Interviewer: What surface does this minibinder cover?

Designer: Its two helices lie against a helix near the target's C-terminus and the neighbouring loops, where hydrophobic side chains sit among charged ones. The target is a bacterial methylated-DNA--protein-cysteine methyltransferase, a DNA repair protein.

Interviewer: The target sequence is: MYKLDYASPIGVIEIAGTEHFIASVLFAEREEIVNFPANDTPQLLLDCSTELDEYFKGRRKDFSVLYKLQGTMFQTTVWQALTTVPYGKTASYKEIAQQIENEKAVRAVGMTNSKNVISIIVPCHRIIGKNGKLTGYAGGLWRKQWLLEHELKYSFNLD

The 64-residue starting binder is: LRVGLIRRFKPFFQEMIRERDENDELSEEDKEFDKQFVRDVFIRLAKEFFGEKKYKLALEKIFN

Backbone model:
Amino acid sequence: MYKLDYASPIGVIEIAGTEHFIASVLFAEREEIVNFPANDTPQLLLDCSTELDEYFKGRRKDFSVLYKLQGTMFQTTVWQALTTVPYGKTASYKEIAQQIENEKAVRAVGMTNSKNVISIIVPCHRIIGKNGKLTGYAGGLWRKQWLLEHELKYSFNLD
Amino acid sequence: LRVGLIRRFKPFFQEMIRERDENDELSEEDKEFDKQFVRDVFIRLAKEFFGEKKYKLALEKIFN
Repeated sequence: MYKLDYASPIGVIEIAGTEHFIASVLFAEREEIVNFPANDTPQLLLDCSTELDEYFKGRRKDFSVLYKLQGTMFQTTVWQALTTVPYGKTASYKEIAQQIENEKAVRAVGMTNSKNVISIIVPCHRIIGKNGKLTGYAGGLWRKQWLLEHELKYSFNLD
Repeated sequence: LRVGLIRRFKPFFQEMIRERDENDELSEEDKEFDKQFVRDVFIRLAKEFFGEKKYKLALEKIFN
């Protein structure tokens, strides 16, 4: 498993993966860069870093890097449904539960959203609902607000 | 162009607020927390796009 850090406007992002897939994209609990590019850093991680940079600069709305969702069948179903929420749009947890044809699983959808390890690319920040105890944020509530603001402002600037 | 931004912001704001008000699985406390989260996003957007002198007037039009 290789690692690469990206310095974002809202904190350090740790990219982890192999030559074949991105395994995680997580906001680190540190402020320093510790995972630098090296000669053996897979191109896929470098590409992920580039796509994140383009996203944060407002130039990219969709990601092309290959990633792998690892979890239960229910979890992967939920995370796949999250990817259908477009840039600059939002959905509720109830809407996601309806989309996966399990309308009674709203709380489980919320819990699964909060366990997303591929931040931004799997857009858990686009799901709005429930109080601060179950906000489904992988990088804190303030980062979720920032990411939504970011996408809304670039939706209006790019039209 | 700035009037055009209000026309684009308002439907998004209204839909995000309505989704919370219409969610019968949320307590009133949870609804108010989520709605304040949405308002905070739009307050920051209004400051960015309309500036410190005009953002409150823009929010008045977006929120009402």

What kind of evidence do we have?

Designer: All structures and outcomes here are predictions, with no binding measurements behind them.

Interviewer: How does the binder fare with methionine 16 to histidine, in its first helix?

Designer: It ranks lower, so the starting design remains the current lead. Met16 only grazes target Thr90 and Ile128, and the variant cannot be placed reliably. A polar ring may suit this spot less than a flexible hydrophobic chain.

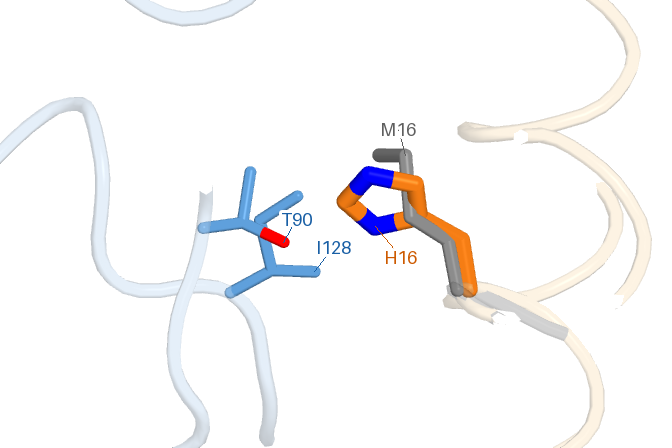
Methionine 16 to histidine, overlaid on the earlier pose, with the old side chain gray, the new one orange, and target Thr90 and Ile128 blue. The close-ups each come from a single predicted structure, whose polar contacts are dashed; the discussion ignores those that don't recur across predictions.

Interviewer: What about phenylalanine 9 to methionine, glutamate 19 to glutamine and valine 41 to methionine together?

Designer: That variant ranks higher, and all three edits carry forward. Met9 keeps the contact with target Phe156. Gln19 removes a negative charge near target Glu95 and hydrogen bonds to Thr90. In the second helix, Val41 touched target Gln145 and Glu149, whereas Met41 reaches Leu148, Glu149 and Leu152. Less repulsion and fuller hydrophobic packing could both help, but no edit is isolated.

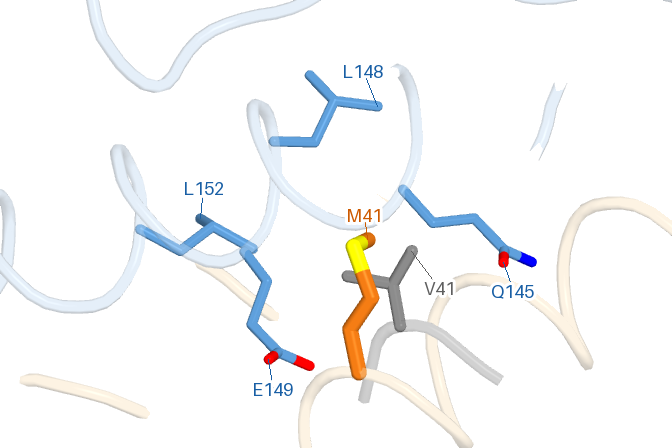
Valine 41 to methionine, with target Gln145, Leu148, Glu149 and Leu152.

Interviewer: And arginine 44 to tyrosine, in the second helix?

Designer: It scores below the current lead. Tyrosine still rests against target Glu149 but loses arginine's salt bridge to it, suggesting that the charge matters.

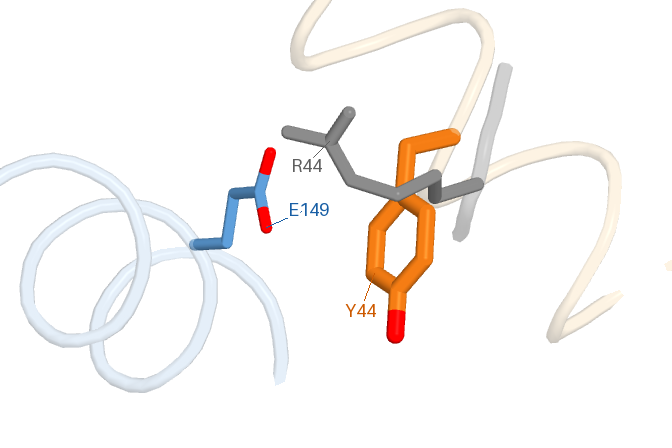
Arginine 44 to tyrosine, with target Glu149.

Interviewer: Next door, leucine 45 to aspartate?

Designer: This ranks far lower. Leu45 lies against target Glu149, Lys153 and Phe156, and the variant has no dependable placement. A carboxylate is probably costly to bury, especially beside a glutamate.

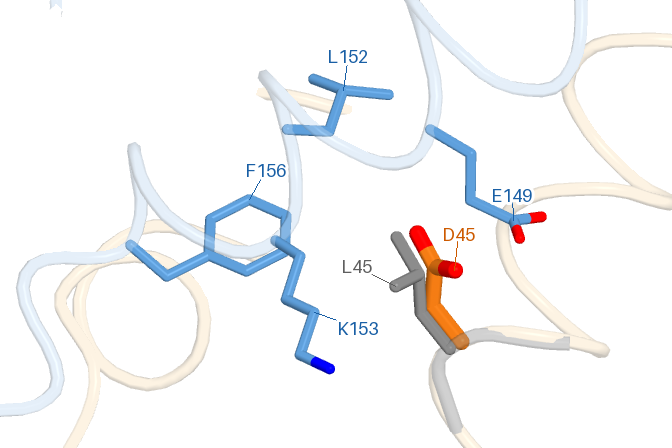
Leucine 45 to aspartate, overlaid on the earlier pose, with target Glu149, Leu152, Lys153 and Phe156.

Interviewer: What of leucine 5 to tyrosine, aspartate 24 to tyrosine and leucine 45 to tyrosine?

Designer: Together they score far below the current lead. Besides Leu45's packing, they put at risk Leu5's contact with target Phe156 and a salt bridge from Asp24, in the binder's loop, to target Lys94. The rings may be too bulky, but the modelled complex is too uncertain to assign blame.

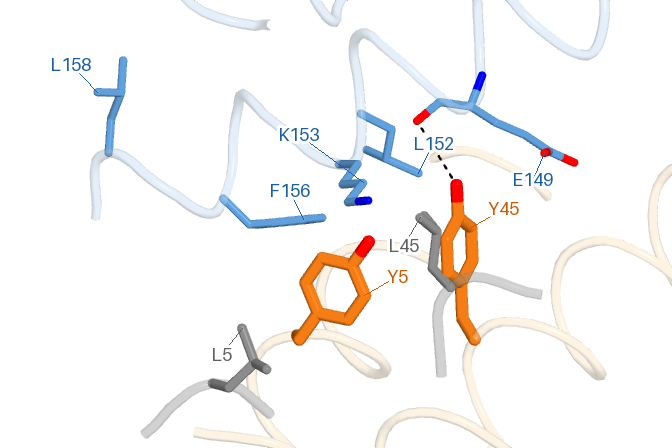
Leucines 45 and 5 to tyrosine, with target Glu149, Leu152, Lys153 and Phe156.

Interviewer: Methionine 16 to leucine, glutamine 19 to histidine and aspartate 30 to phenylalanine?

Designer: The combination ranks far lower. In the current lead, Met16 touches target Leu152, Gln19 bonds to target Thr90, and Asp30 pairs with target Lys130. Disturbing any of these could matter, and no trustworthy arrangement emerges to show which.

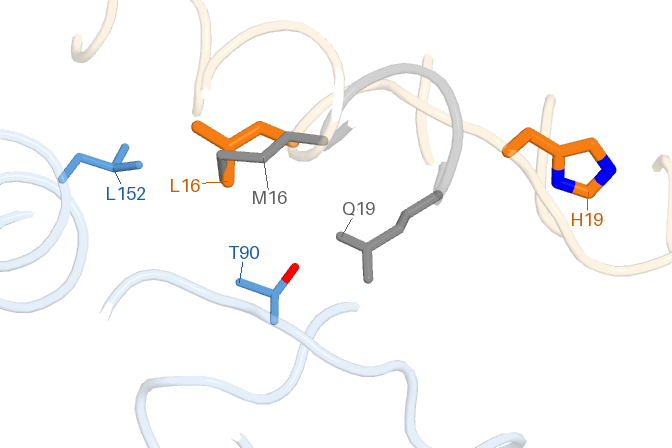
Glutamine 19 to histidine and methionine 16 to leucine, overlaid on the earlier pose, with target Thr90 and Leu152.

Interviewer: How about phenylalanine 42 to glutamate, leucine 45 to valine and phenylalanine 49 to isoleucine?

Designer: That scores far below the current lead. The original residues form a hydrophobic strip on the second helix, covering target Glu149, Leu152, Lys153 and Phe156. Shrinking the strip and adding a charge plausibly spoils the fit, though the new contacts cannot be predicted confidently.

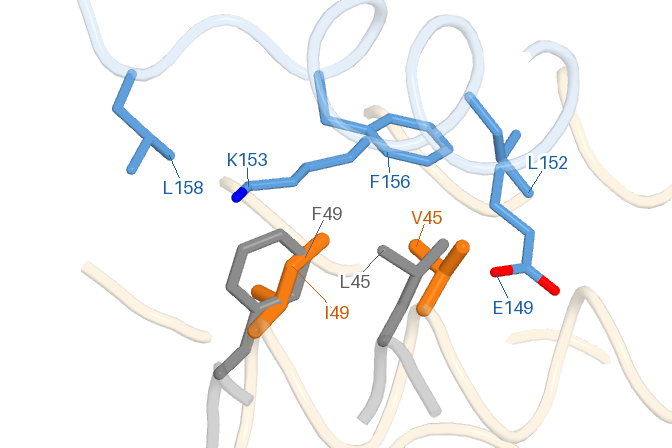
Leucine 45 to valine and phenylalanine 49 to isoleucine, with target Glu149, Leu152, Lys153 and Phe156.

Interviewer: In the first helix, phenylalanine 12 to arginine?

Designer: It ranks far higher and becomes the current lead. Phe12 lay against target Leu152, Ser155 and Phe156. Arg12 packs against target Lys89, Leu152 and Phe156, and hydrogen bonds to Ser155 and the Gly88 backbone. Its long stem and polar tip apparently outweigh the like charge of Lys89.

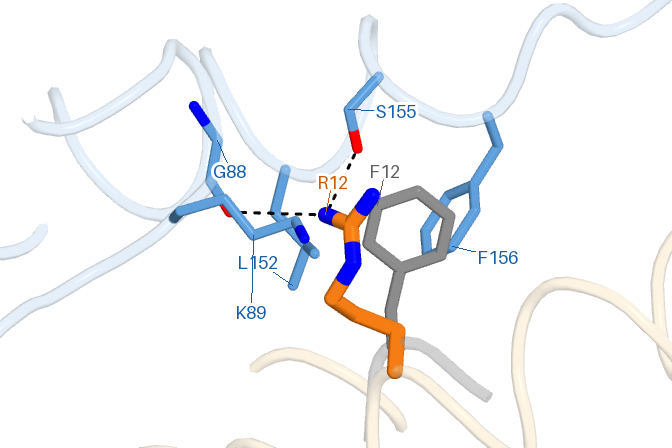
Phenylalanine 12 to arginine, with target Gly88, Lys89, Leu152, Ser155 and Phe156.

Interviewer: In the loop, asparagine 23 to glutamine?

Designer: The variant ranks lower. Asn23 only brushes the target, while Gln23 meets target Ser92 and hydrogen bonds to the Gly129 backbone. These added contacts do not explain the drop.

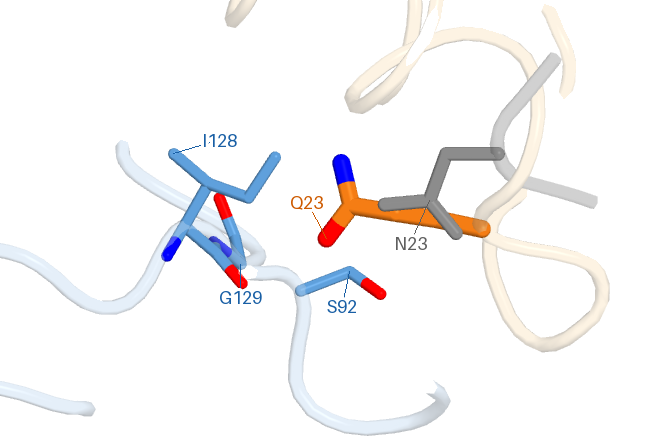
Asparagine 23 to glutamine, with target Ser92, Ile128 and Gly129.

Interviewer: And phenylalanine 49 to tyrosine?

Designer: It scores far below the current lead. The ring still contacts target Lys153 and Phe156, and gains a hydrogen bond to the Lys153 backbone. Taking the hydroxyl out of water may carry a cost, but the contacts offer no clear cause.

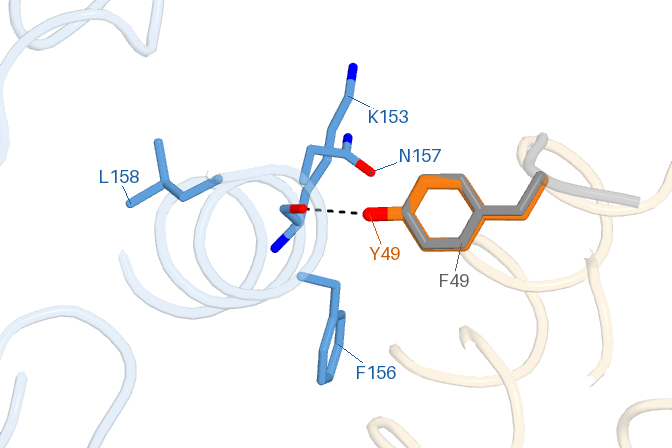
Phenylalanine 49 to tyrosine, with target Lys153, Phe156, Asn157 and Leu158.

Interviewer: What does asparagine 23 to glutamate do?

Designer: It ranks about level, so Asn23 stays. Glu23 reaches further, hydrogen bonding to target Ser92 and the backbones of Tyr93 and Lys94. Perhaps such bonds merely replace those made with water.

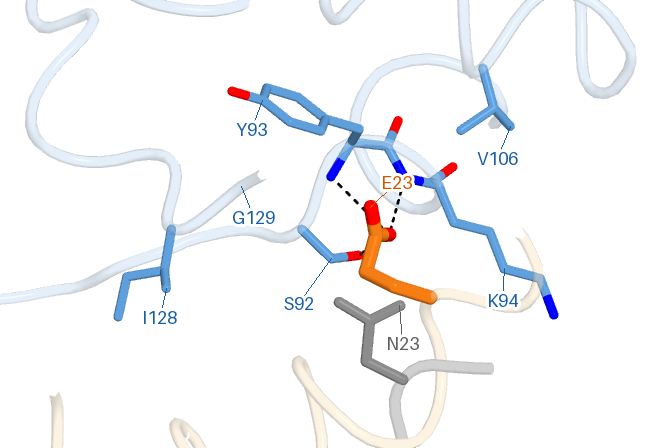
Asparagine 23 to glutamate, with target Ser92, Tyr93 and Lys94.

Interviewer: In the second helix, phenylalanine 37 to leucine?

Designer: The ranking is essentially unchanged, and Phe37 is kept. The ring touches target Gln145 and Leu148; leucine loses Leu148 but keeps Gln145, with a backbone hydrogen bond to it. Binder Met41 also gains contact with that glutamine, which may compensate.

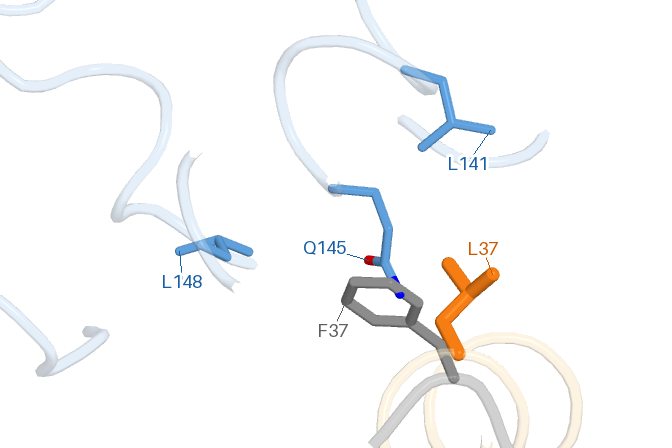
Phenylalanine 37 to leucine, with target Leu141, Gln145 and Leu148.

Interviewer: Methionine 9 to serine, phenylalanine 37 to serine and arginine 44 to lysine?

Designer: This variant ranks far lower, with no reliable docked arrangement. Small polar serines probably cannot replace Met9 against target Phe156, or Phe37 against target Gln145 and Leu148. Lysine keeps the charge that pairs with target Glu149, but its own effect cannot be separated.

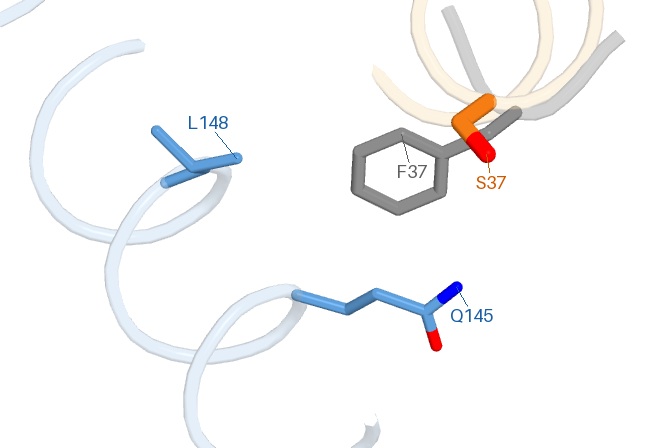
Phenylalanine 37 to serine, overlaid on the earlier pose, with target Gln145 and Leu148.

Interviewer: What about arginine 12 to asparagine?

Designer: It scores far below the current lead. Of arginine's contacts, only target Phe156 remains, and the bonds to Gly88 and Ser155 disappear. Polarity seems insufficient here without length.

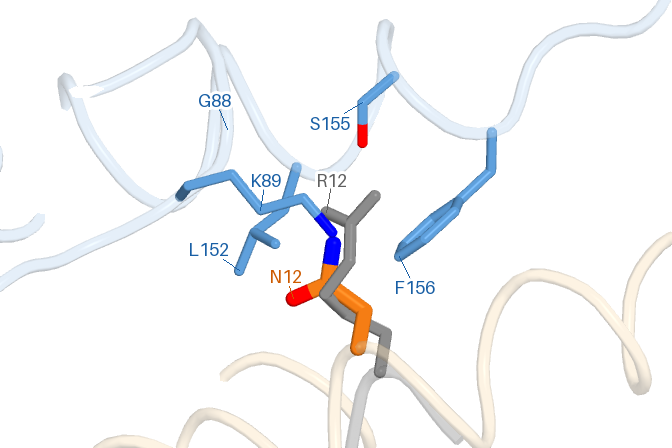
Arginine 12 to asparagine, with target Gly88, Lys89, Leu152, Ser155 and Phe156.

Interviewer: Late in the first helix, arginine 20 to glutamine?

Designer: It roughly ties with the current lead and is not kept. Both side chains lean on target Ile128, and glutamine's extra hydrogen bond to the target's Gly129 backbone brings no evident benefit.

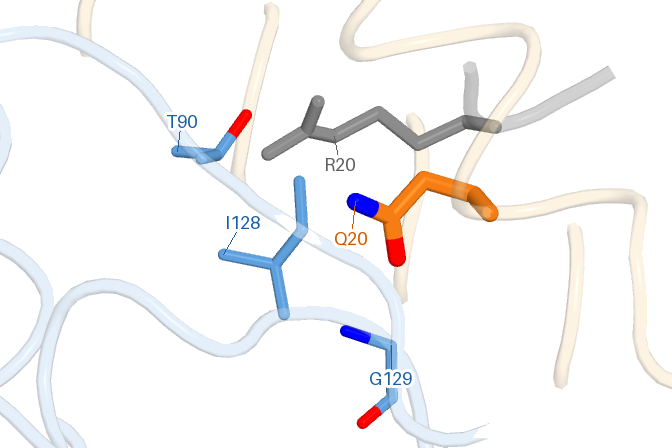
Arginine 20 to glutamine, with target Thr90, Ile128 and Gly129.

Interviewer: And arginine 20 to valine?

Designer: That scores above the current lead and replaces it. Valine only skims target Ile128, while binder Met16 gains contact with target Thr90 and binder Arg18 pairs with target Glu95. The glutamine variant has that salt bridge too, so the contacts leave the gain largely unexplained.

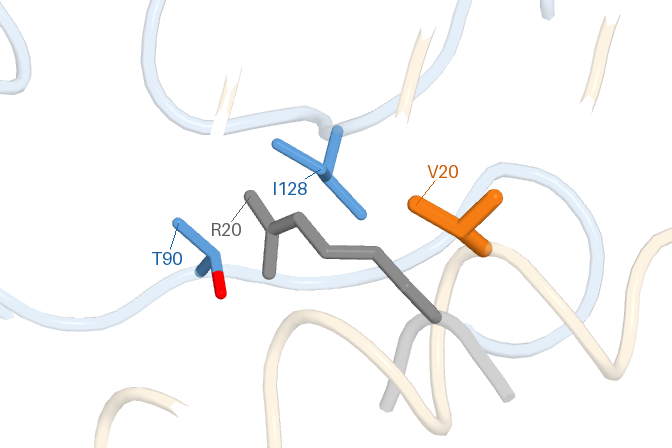
Arginine 20 to valine, with target Thr90 and Ile128.

Interviewer: Which design is best overall?

Designer: The one carrying Met9, Arg12, Gln19, Val20 and Met41, which ranks far higher than the start and has a confidently predicted interface. Its sequence is: LRVGLIRRMKPRFQEMIRQVDENDELSEEDKEFDKQFVRDMFIRLAKEFFGEKKYKLALEKIFN

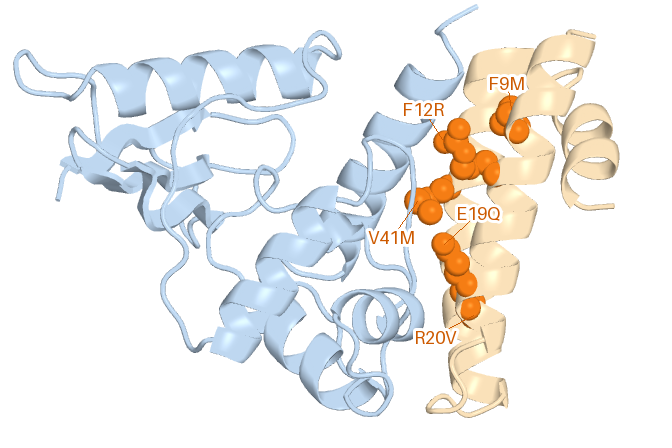
The whole final complex, with the target pale blue, the binder pale orange, and side chains that differ from the start as orange spheres.

Interviewer: So what does this target want from a binder?

Designer: The predictions favor hydrophobic cover along the target helix running from Leu141 to Phe156, supplied by binder Leu5, Met9, Met16, Phe37, Met41, Phe42, Leu45 and Phe49, with leucine tolerated at 37. At binder position 12 they favor arginine, long enough to pack while hydrogen bonding to target Gly88 and Ser155. Around that core, the best design has Arg44 opposite target Glu149, neutral Gln19 beside target Thr90 and Glu95, and a small valine at 20.

They disfavor aspartate at 45, tyrosine at 44 or 49, asparagine at 12, histidine at 16, glutamine at 23, and combinations that shrink the hydrophobic face and make it polar. An extra modelled hydrogen bond is not enough reason to keep an edit, as binder positions 20, 23 and 49 all show.